The target was a MerR family transcriptional regulator from Paenibacillus albiflavus.

Target sequence: MGKEMDQMRIGEFICKAGATKDTIRHYEDLGLIQSKQANGTRRYTDKHLEDYEVIQELKGYGLKLKDIQLIFAMKNNYGCGNSELIKEAHDSLKLQLDVLSKEEEELRNRRIKLEELVRSMHELHN

Starting nanobody (VHH) sequence, numbered sequentially along the chain: QVQLVESGGGLVQAEGSLRLSCLVSGDFSFVLFMGWYRQAPGKQREFVARISRSGRIKYADSVRGRFTISKDNSKKTLYLQMGSLQPEDTAVYYCRLGLILDYWGQGTQVTVSS

The two are predicted to dock like this:
Amino acid sequence: MGKEMDQMRIGEFICKAGATKDTIRHYEDLGLIQSKQANGTRRYTDKHLEDYEVIQELKGYGLKLKDIQLIFAMKNNYGCGNSELIKEAHDSLKLQLDVLSKEEEELRNRRIKLEELVRSMHELHN
Amino acid sequence: QVQLVESGGGLVQAEGSLRLSCLVSGDFSFVLFMGWYRQAPGKQREFVARISRSGRIKYADSVRGRFTISKDNSKKTLYLQMGSLQPEDTAVYYCRLGLILDYWGQGTQVTVSS
Repeated sequence: MGKEMDQMRIGEFICKAGATKDTIRHYEDLGLIQSKQANGTRRYTDKHLEDYEVIQELKGYGLKLKDIQLIFAMKNNYGCGNSELIKEAHDSLKLQLDVLSKEEEELRNRRIKLEELVRSMHELHN
Repeated sequence: QVQLVESGGGLVQAEGSLRLSCLVSGDFSFVLFMGWYRQAPGKQREFVARISRSGRIKYADSVRGRFTISKDNSKKTLYLQMGSLQPEDTAVYYCRLGLILDYWGQGTQVTVSS
């Protein structure tokens, strides 16, 4: 009998994800990863790896776990026609994009000012 | 609306090479990952390779070292360079984009003869 789906126990899963057990348990508590039960043990699939990678990508953009939970709530309710949830998720992502754009500009400006100061100090010694 | 078109499949001898392409059309500004999956006759669809928006790459163990995933954002194209092909790599290869909603291509056949 062939394998119907690719299943992993927690040890293999955290190894492939590059995660800690505590992190995965935390995400399970938050409903971001919903492992399956098989014979009294938790089982994980490639879909759970994808979800973990999505979580890590969104964290890398500066989203808080609360915002990530909103996005996953929208994803988990796909097919329910909840346009308000989709709009809320889109607005949250757009706000974070605006925040990052402003931070990028501020950082650029700070770098330029420091470069000018460094140049000025160099000229004093020459 | 997003649409995916795979190309580059075909018949190849064992130990040969192929390059698959996946052209993405439509608005995909929020794509979080892109990937390749495959399905051999009578088997479940399985993961092959994935690249995240930030450039993190993952491979299935069965293809690591032989396949290379890459993307060209300016051409809106995902690639899979397949080397050292074996008959076991024979499958329909699917392109997938991971947004909030999942997008799949129609697939391209890769057949590796012994």

All structures and effects on binding were computed predictions, and none was measured.

## Variant 1: F33N

The swap F33N removed a CDR1 ring that lay against target Glu50 and Val54. Computationally, the variant bound comparably to the starting design, which remained the running best. Asn33 only grazed those residues, and binder Tyr37 lost its hydrogen bond to target Glu50 while gaining contact with target Met5. The ring appeared dispensable.

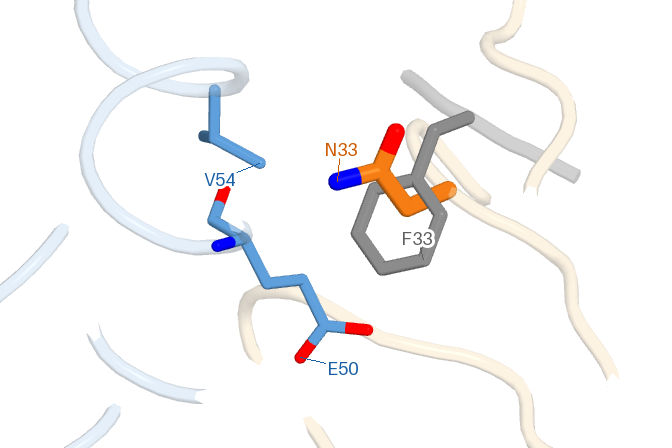
F33N, with the old side chain in gray, the new one in orange and target Glu50 and Val54 in blue. Here and below, any dashes link polar atoms that lie close in one sampled model; the text follows the consensus of the predictions, so the two can differ.

## Variant 2: R53N

In CDR2, R53N replaced an arginine that rested on target Tyr61, hydrogen-bonded to it and bonded to target Glu57 through its backbone. The binder with R53N was predicted to outbind the running best and took its place. Asn53 kept only the Tyr61 hydrogen bond, and binder Asp102 came near the like-charged target Glu50. The contacts did not explain the gain, although a short amide may cost less to immobilize than a flexible arginine.

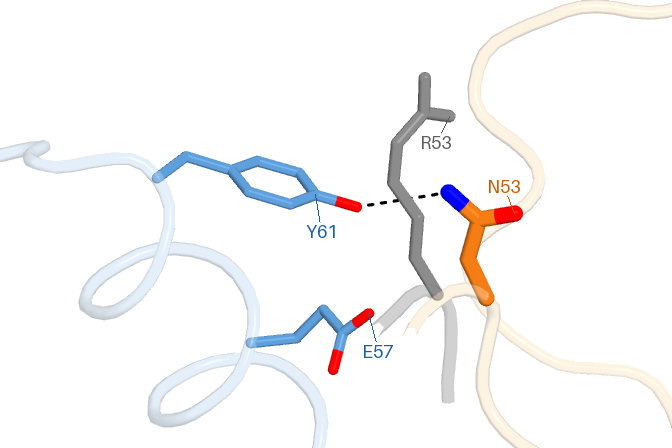
R53N beside target Glu57 and Tyr61.

## Variant 3: S52A and S54I

S52A and S54I removed two CDR2 hydroxyls that hydrogen-bonded to target Glu57, which Ser54 also engaged through its backbone. Their joint effect was to weaken predicted binding, and neither was kept. The variant could not be placed reliably on the target. Surrounding a carboxylate with nonpolar groups instead of hydrogen-bond donors was a plausible cause, but the two swaps were not separated.

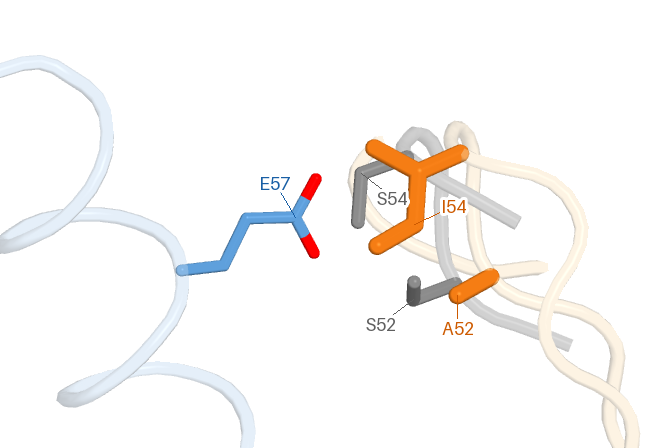
S52A and S54I around target Glu57.

## Variant 4: N53F

N53F put an aromatic ring in place of the CDR2 amide that hydrogen-bonded to target Tyr61. The swap pushed modelled binding downward, so Asn53 stayed. Phe53 lay against Tyr61 but could not make that bond. Since both arginine and asparagine had made it, a polar partner seemed to suit this tyrosine better than packing alone.

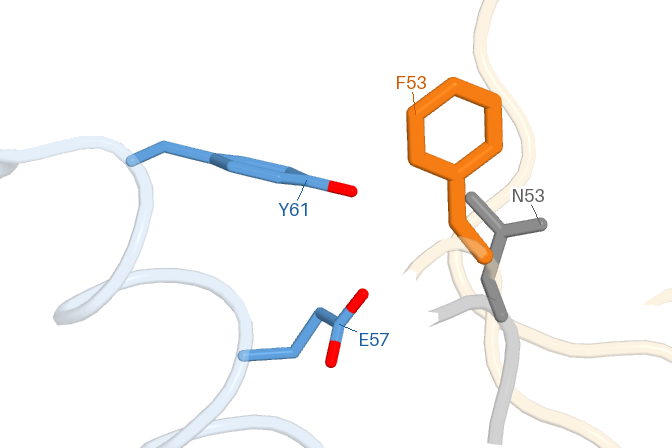
N53F near target Glu57 and Tyr61.

## Variant 5: S52Q

S52Q lengthened a CDR2 side chain that donated a hydrogen bond to target Glu57. This swap left computed binding about as it was and was not adopted. Gln52 gave up the bond and leaned on target Glu53, a contact that may have offset the loss.

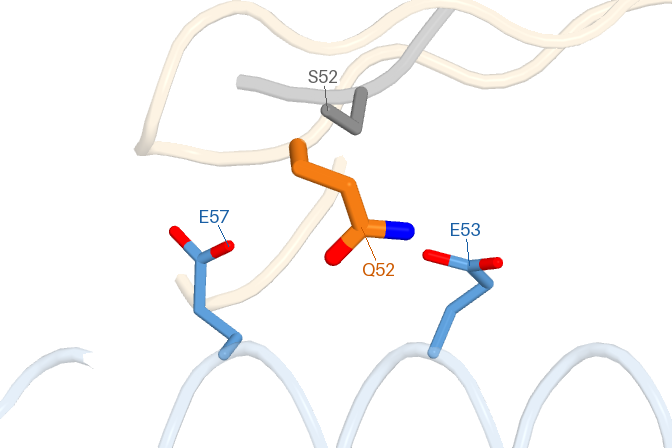
S52Q with target Glu53 and Glu57.

## Variant 6: L101N

In CDR3, L101N replaced a leucine that sat against target Tyr78. Applied to the running best, it was predicted to be binding-neutral, and Leu101 remained. Asn101 still touched Tyr78 and added a hydrogen bond to it, while binder Lys58 picked up contact with target Glu53. The position apparently did not require a hydrophobic side chain.

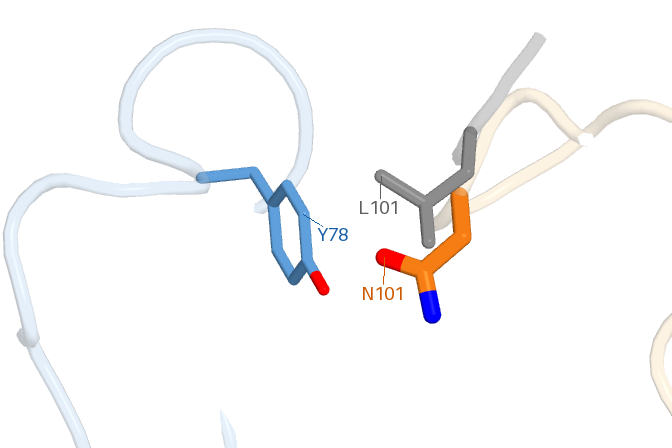
L101N next to target Tyr78.

## Variant 7: S52R

S52R exchanged a CDR2 serine bonded to target Glu57 for a long, positively charged residue. Computationally, the variant bound less favorably than the running best and was dropped. Arg52 nevertheless formed a salt bridge with Glu57 and contacted target Glu53, as did binder Lys58, and binder Asp102 paired with target Lys75. These gains left the decline unexplained, though arginine may have been harder to accommodate than serine or glutamine.

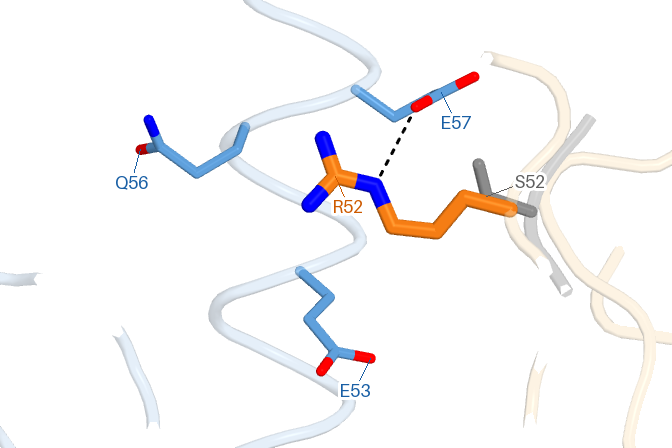
S52R among target Glu53, Gln56 and Glu57.

## Variant 8: L99T and L101G

L99T and L101G replaced two CDR3 leucines, the first only brushing target Lys75 and the second resting on target Tyr78. The binder with both swaps outperformed the running best in predicted binding and was carried forward. Thr99 and Gly101 had only marginal contact with those partners. Elsewhere, binder Leu32 reached target Val54, and binder Asp102 no longer sat near the like charge of target Glu50. The loop may have settled more favorably, but neither swap could be credited alone.

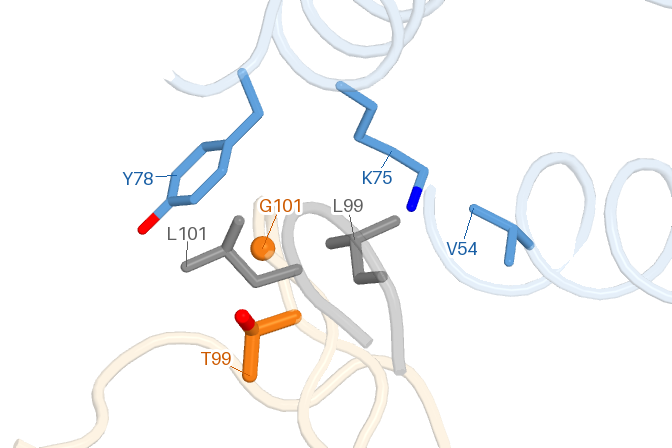
L99T and L101G with target Val54, Lys75 and Tyr78.

## Variant 9: F33Y, R56Y and G101D

F33Y, R56Y and G101D altered all three binder loops. Phe33 had contacted target Glu50 and Val54, Arg56 had lain along target Gln56 and formed a salt bridge with target Glu57, and Gly101 had scarcely reached target Tyr78. The effect was to weaken predicted binding greatly, and the set was discarded. No dependable model of the complex emerged. Removing a positive charge and adding a negative one may have suited this acidic site poorly, as may the larger ring.

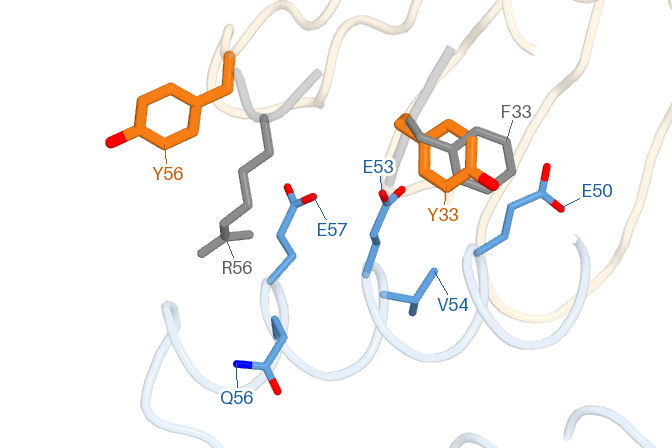
F33Y and R56Y with target Glu50, Glu53, Val54, Gln56 and Glu57.

## Variant 10: F33Y

F33Y alone added a hydroxyl to the CDR1 ring lying against target Glu50 and Val54. It moved computed binding downward, less steeply than the triple swap had, and was not retained. Tyr33 kept both contacts and hydrogen-bonded to Glu50. The bond perhaps failed to repay the cost of fitting a larger side chain and stripping water from its hydroxyl.

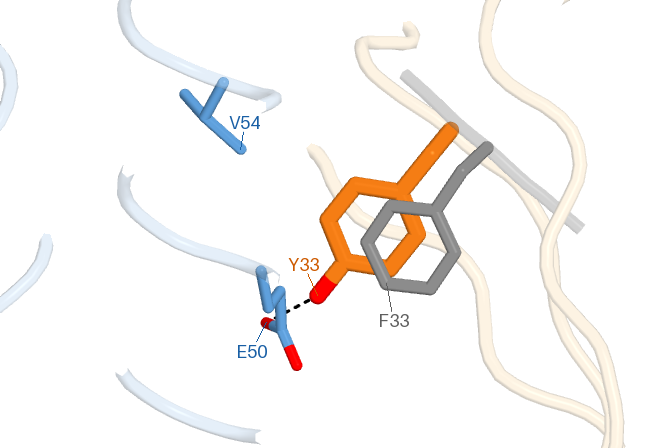
F33Y beside target Glu50 and Val54.

## Variant 11: L32F, G98V and I100F

L32F in CDR1 was combined with G98V and I100F in CDR3. Leu32 had touched target Val54 and Leu58, Gly98 had lacked a consistent partner, and Ile100 had met target Met74, Lys75 and Tyr78. Together the swaps strengthened predicted binding, and the variant became the running best.

Phe32 kept the leucine's contacts and added target Ile71 and Lys75, Phe100 likewise added Ile71, and Val98 grazed Lys75. A salt bridge between binder Asp61 and target Lys16 was lost. The larger rings probably covered this largely nonpolar helical surface more fully, although no swap was tested separately.

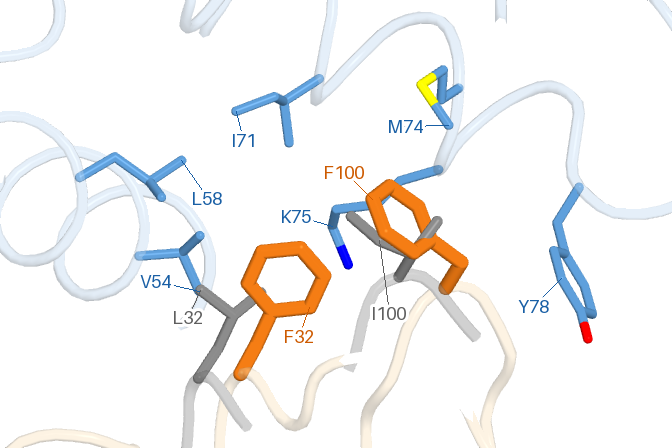
L32F and I100F with target Val54, Leu58, Ile71, Met74, Lys75 and Tyr78.

## Variant 12: R50N

R50N removed a CDR2 arginine that lay against target Glu50 and formed salt bridges with it and target Glu53. Applied to the running best, the swap was roughly neutral for modelled binding, and Arg50 stayed. Asn50 hardly reached Glu53, but binder Arg56 paired with that glutamate and binder Phe33 touched it. Binder Tyr37 met target Asp46, while binder Tyr103 lost its bond to target Tyr78. Neighboring residues seemed to compensate for the arginine.

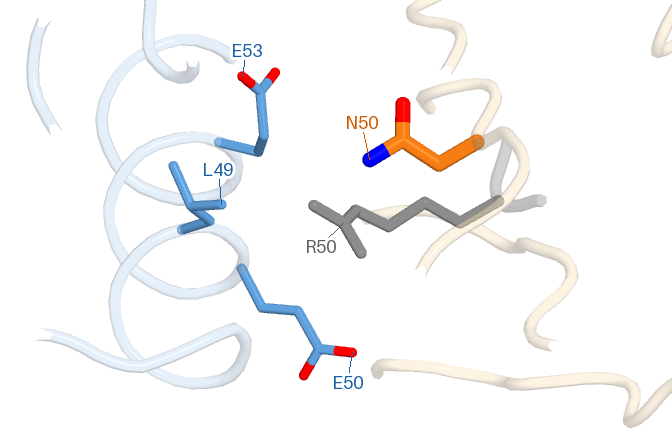
R50N near target Leu49, Glu50 and Glu53.

## Variant 13: F100E

F100E substituted a carboxylate for the CDR3 ring that contacted target Ile71, Met74, Lys75 and Tyr78. Computationally, the variant bound far less favorably than the running best and was rejected. Glu100 retained only Met74 and Tyr78, with no salt bridge to Lys75, and binder Phe30 shifted from target Tyr61 to target Leu93. Lost packing and a charge on a nonpolar patch were the likely costs.

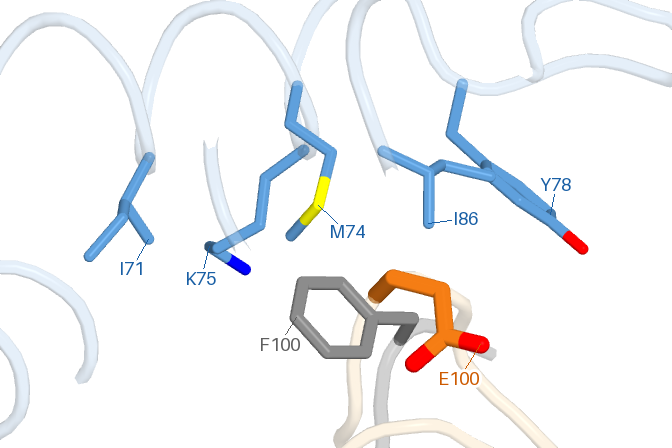
F100E among target Ile71, Met74, Lys75, Tyr78 and Ile86.

## Variant 14: R56N

R56N replaced a CDR2 arginine that formed a salt bridge with target Glu57. The binder with R56N roughly matched the running best in predicted binding and was not taken forward. Asn56 made only glancing contact with Glu57. The salt bridge probably contributed little, perhaps because binder Ser52 and Ser54 already satisfied that carboxylate.

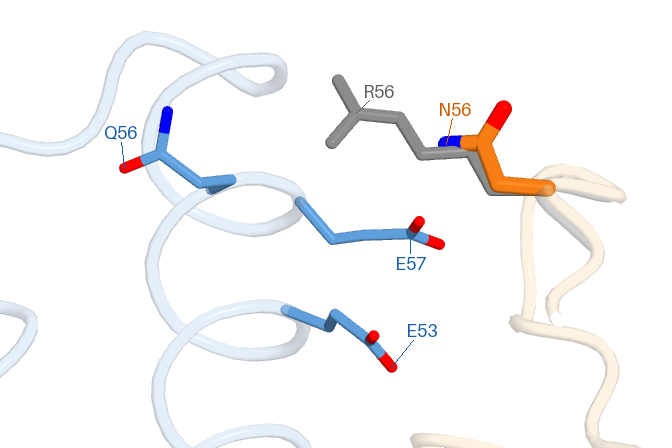
R56N with target Glu53, Gln56 and Glu57.

## Variant 15: R50S, S52R and Y103R

R50S and S52R in CDR2 accompanied Y103R in CDR3. Arg50 had paired with target Glu50 and Glu53, while Ser52 and Tyr103 had hydrogen-bonded to target Glu57 and Tyr78, respectively. The combined effect was a large weakening of predicted binding, and none was kept.

Ser50 and Arg103 found no stable partners, whereas Arg52 formed a salt bridge with Glu53. Binder Ser54 lost both bonds to Glu57, and binder Phe32 lost target Ile71. New contacts from binder Phe33, Gln44 and Asn53 apparently could not offset this disruption, which was not traceable to one swap.

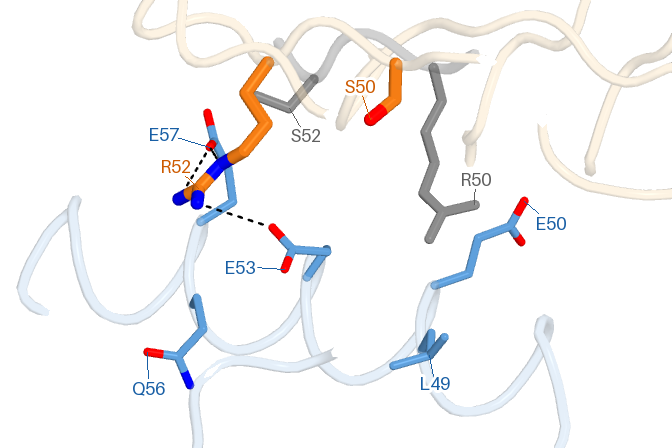
R50S and S52R with target Leu49, Glu50, Glu53, Gln56 and Glu57.

## Variant 16: F33D, S54V and G101N

F33D, S54V and G101N changed one residue in each binder loop. Phe33 had rested on target Glu50 and Val54, Ser54 had bonded to target Glu57 through both backbone and side chain, and Gly101 had skimmed target Tyr78. The swaps drove computed binding sharply downward and were set aside. The binder's placement was too uncertain to assign contacts. Repulsion between Asp33 and the target's glutamates and loss of the Ser54 hydroxyl were both plausible causes.

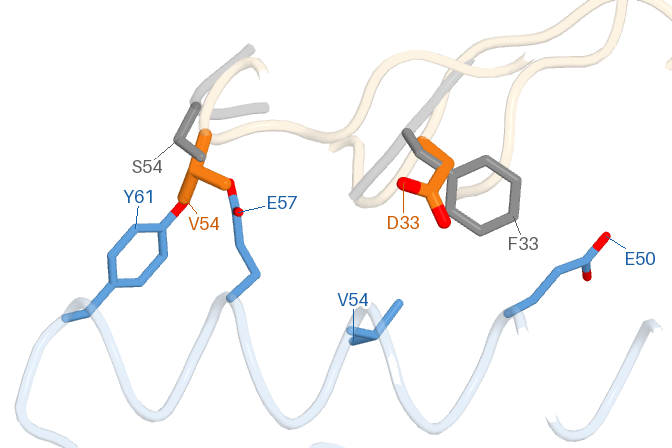
F33D and S54V, with the variant overlaid on the earlier design's pose, near target Glu50, Val54, Glu57 and Tyr61.

## Variant 17: F33Y, S52A and R56Y

F33Y in CDR1 was joined by S52A and R56Y in CDR2. Phe33 had touched target Glu50 and Val54, while Ser52 and Arg56 had held target Glu57 by a hydrogen bond and a salt bridge. The swaps weakened predicted binding, leaving the running best unchanged.

Tyr33 again bonded to Glu50, Ala52 merely rested against Glu57, and Tyr56 brushed target Glu53 and Glu57. Binder Asn53 lost a backbone bond to Glu57, and binder Lys58 lost contact with Glu53. Tyr33, unfavorable alone in an earlier background, may have contributed alongside the thinner polar network.

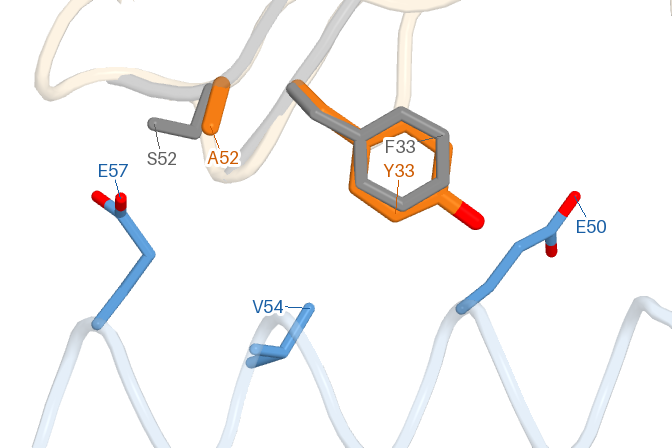
F33Y and S52A with target Glu50, Val54 and Glu57.

## Variant 18: F33L

F33L put a smaller, branched side chain in place of the CDR1 ring contacting target Glu50 and Val54. Applied to the running best, it was predicted to favor binding and was adopted. Leu33 kept both contacts and added target Glu53. Binder Tyr37 gained a hydrogen bond to target Asp46, and binder Arg96 settled against Glu50, though near the like charge of target Lys47. Binder Arg50 lost its salt bridge to Glu50. Leucine probably fitted this helix better than either ring while supplying packing that asparagine lacked.

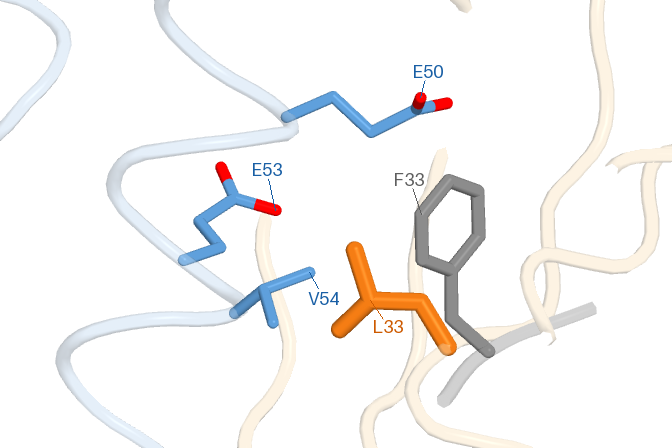
F33L beside target Glu50, Glu53 and Val54.

## Final design

Variant 18 was the best overall, with predicted binding far better than that of the start. It carried L32F, F33L, R53N, G98V, L99T, I100F and L101G, and its interface was modelled with confidence.

Final sequence: QVQLVESGGGLVQAEGSLRLSCLVSGDFSFVFLMGWYRQAPGKQREFVARISNSGRIKYADSVRGRFTISKDNSKKTLYLQMGSLQPEDTAVYYCRLVTFGDYWGQGTQVTVSS

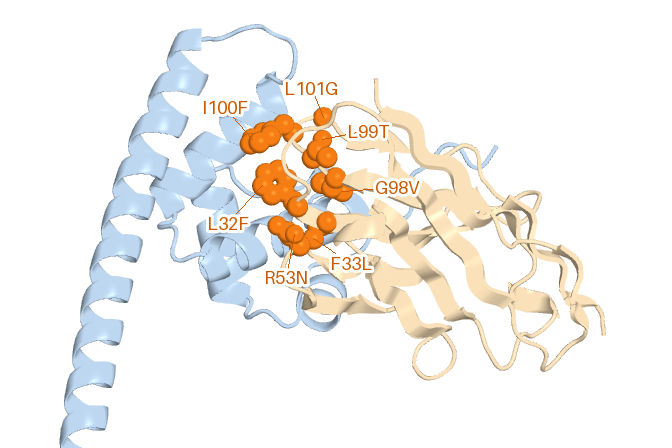
The final complex, with the target in pale blue, the binder in pale orange and side chains that differ from the start as orange spheres.

## What the target favored

The predictions favored hydrophobic cover for target Val54, Leu58, Ile71, Met74 and Tyr78, supplied by phenylalanines at binder positions 32 and 100. The evidence was clearest at position 100, where glutamate alone caused a large predicted loss. At binder position 33, leucine was preferred to phenylalanine, asparagine was tolerated and tyrosine was disfavored.

Around target Glu57 and Tyr61, the predictions favored short hydrogen-bonding side chains: binder Ser52, Asn53 and Ser54, although Ser54 was only ever changed alongside other residues. Binder Tyr37, Arg50 and Arg96 met the acidic stretch of target Asp46, Glu50 and Glu53, yet binder Arg50 and Arg56 could each become asparagine with little predicted effect. Smaller residues at binder positions 99 and 101 were favored as a pair.

The predictions argued against a negative charge at binder position 100, tyrosine at 33, arginine at 52, phenylalanine at 53, and combinations that stripped hydrogen bonds from target Glu57. Overall, they rewarded well-fitted packing and compact polar partners more reliably than an added hydrogen bond or salt bridge.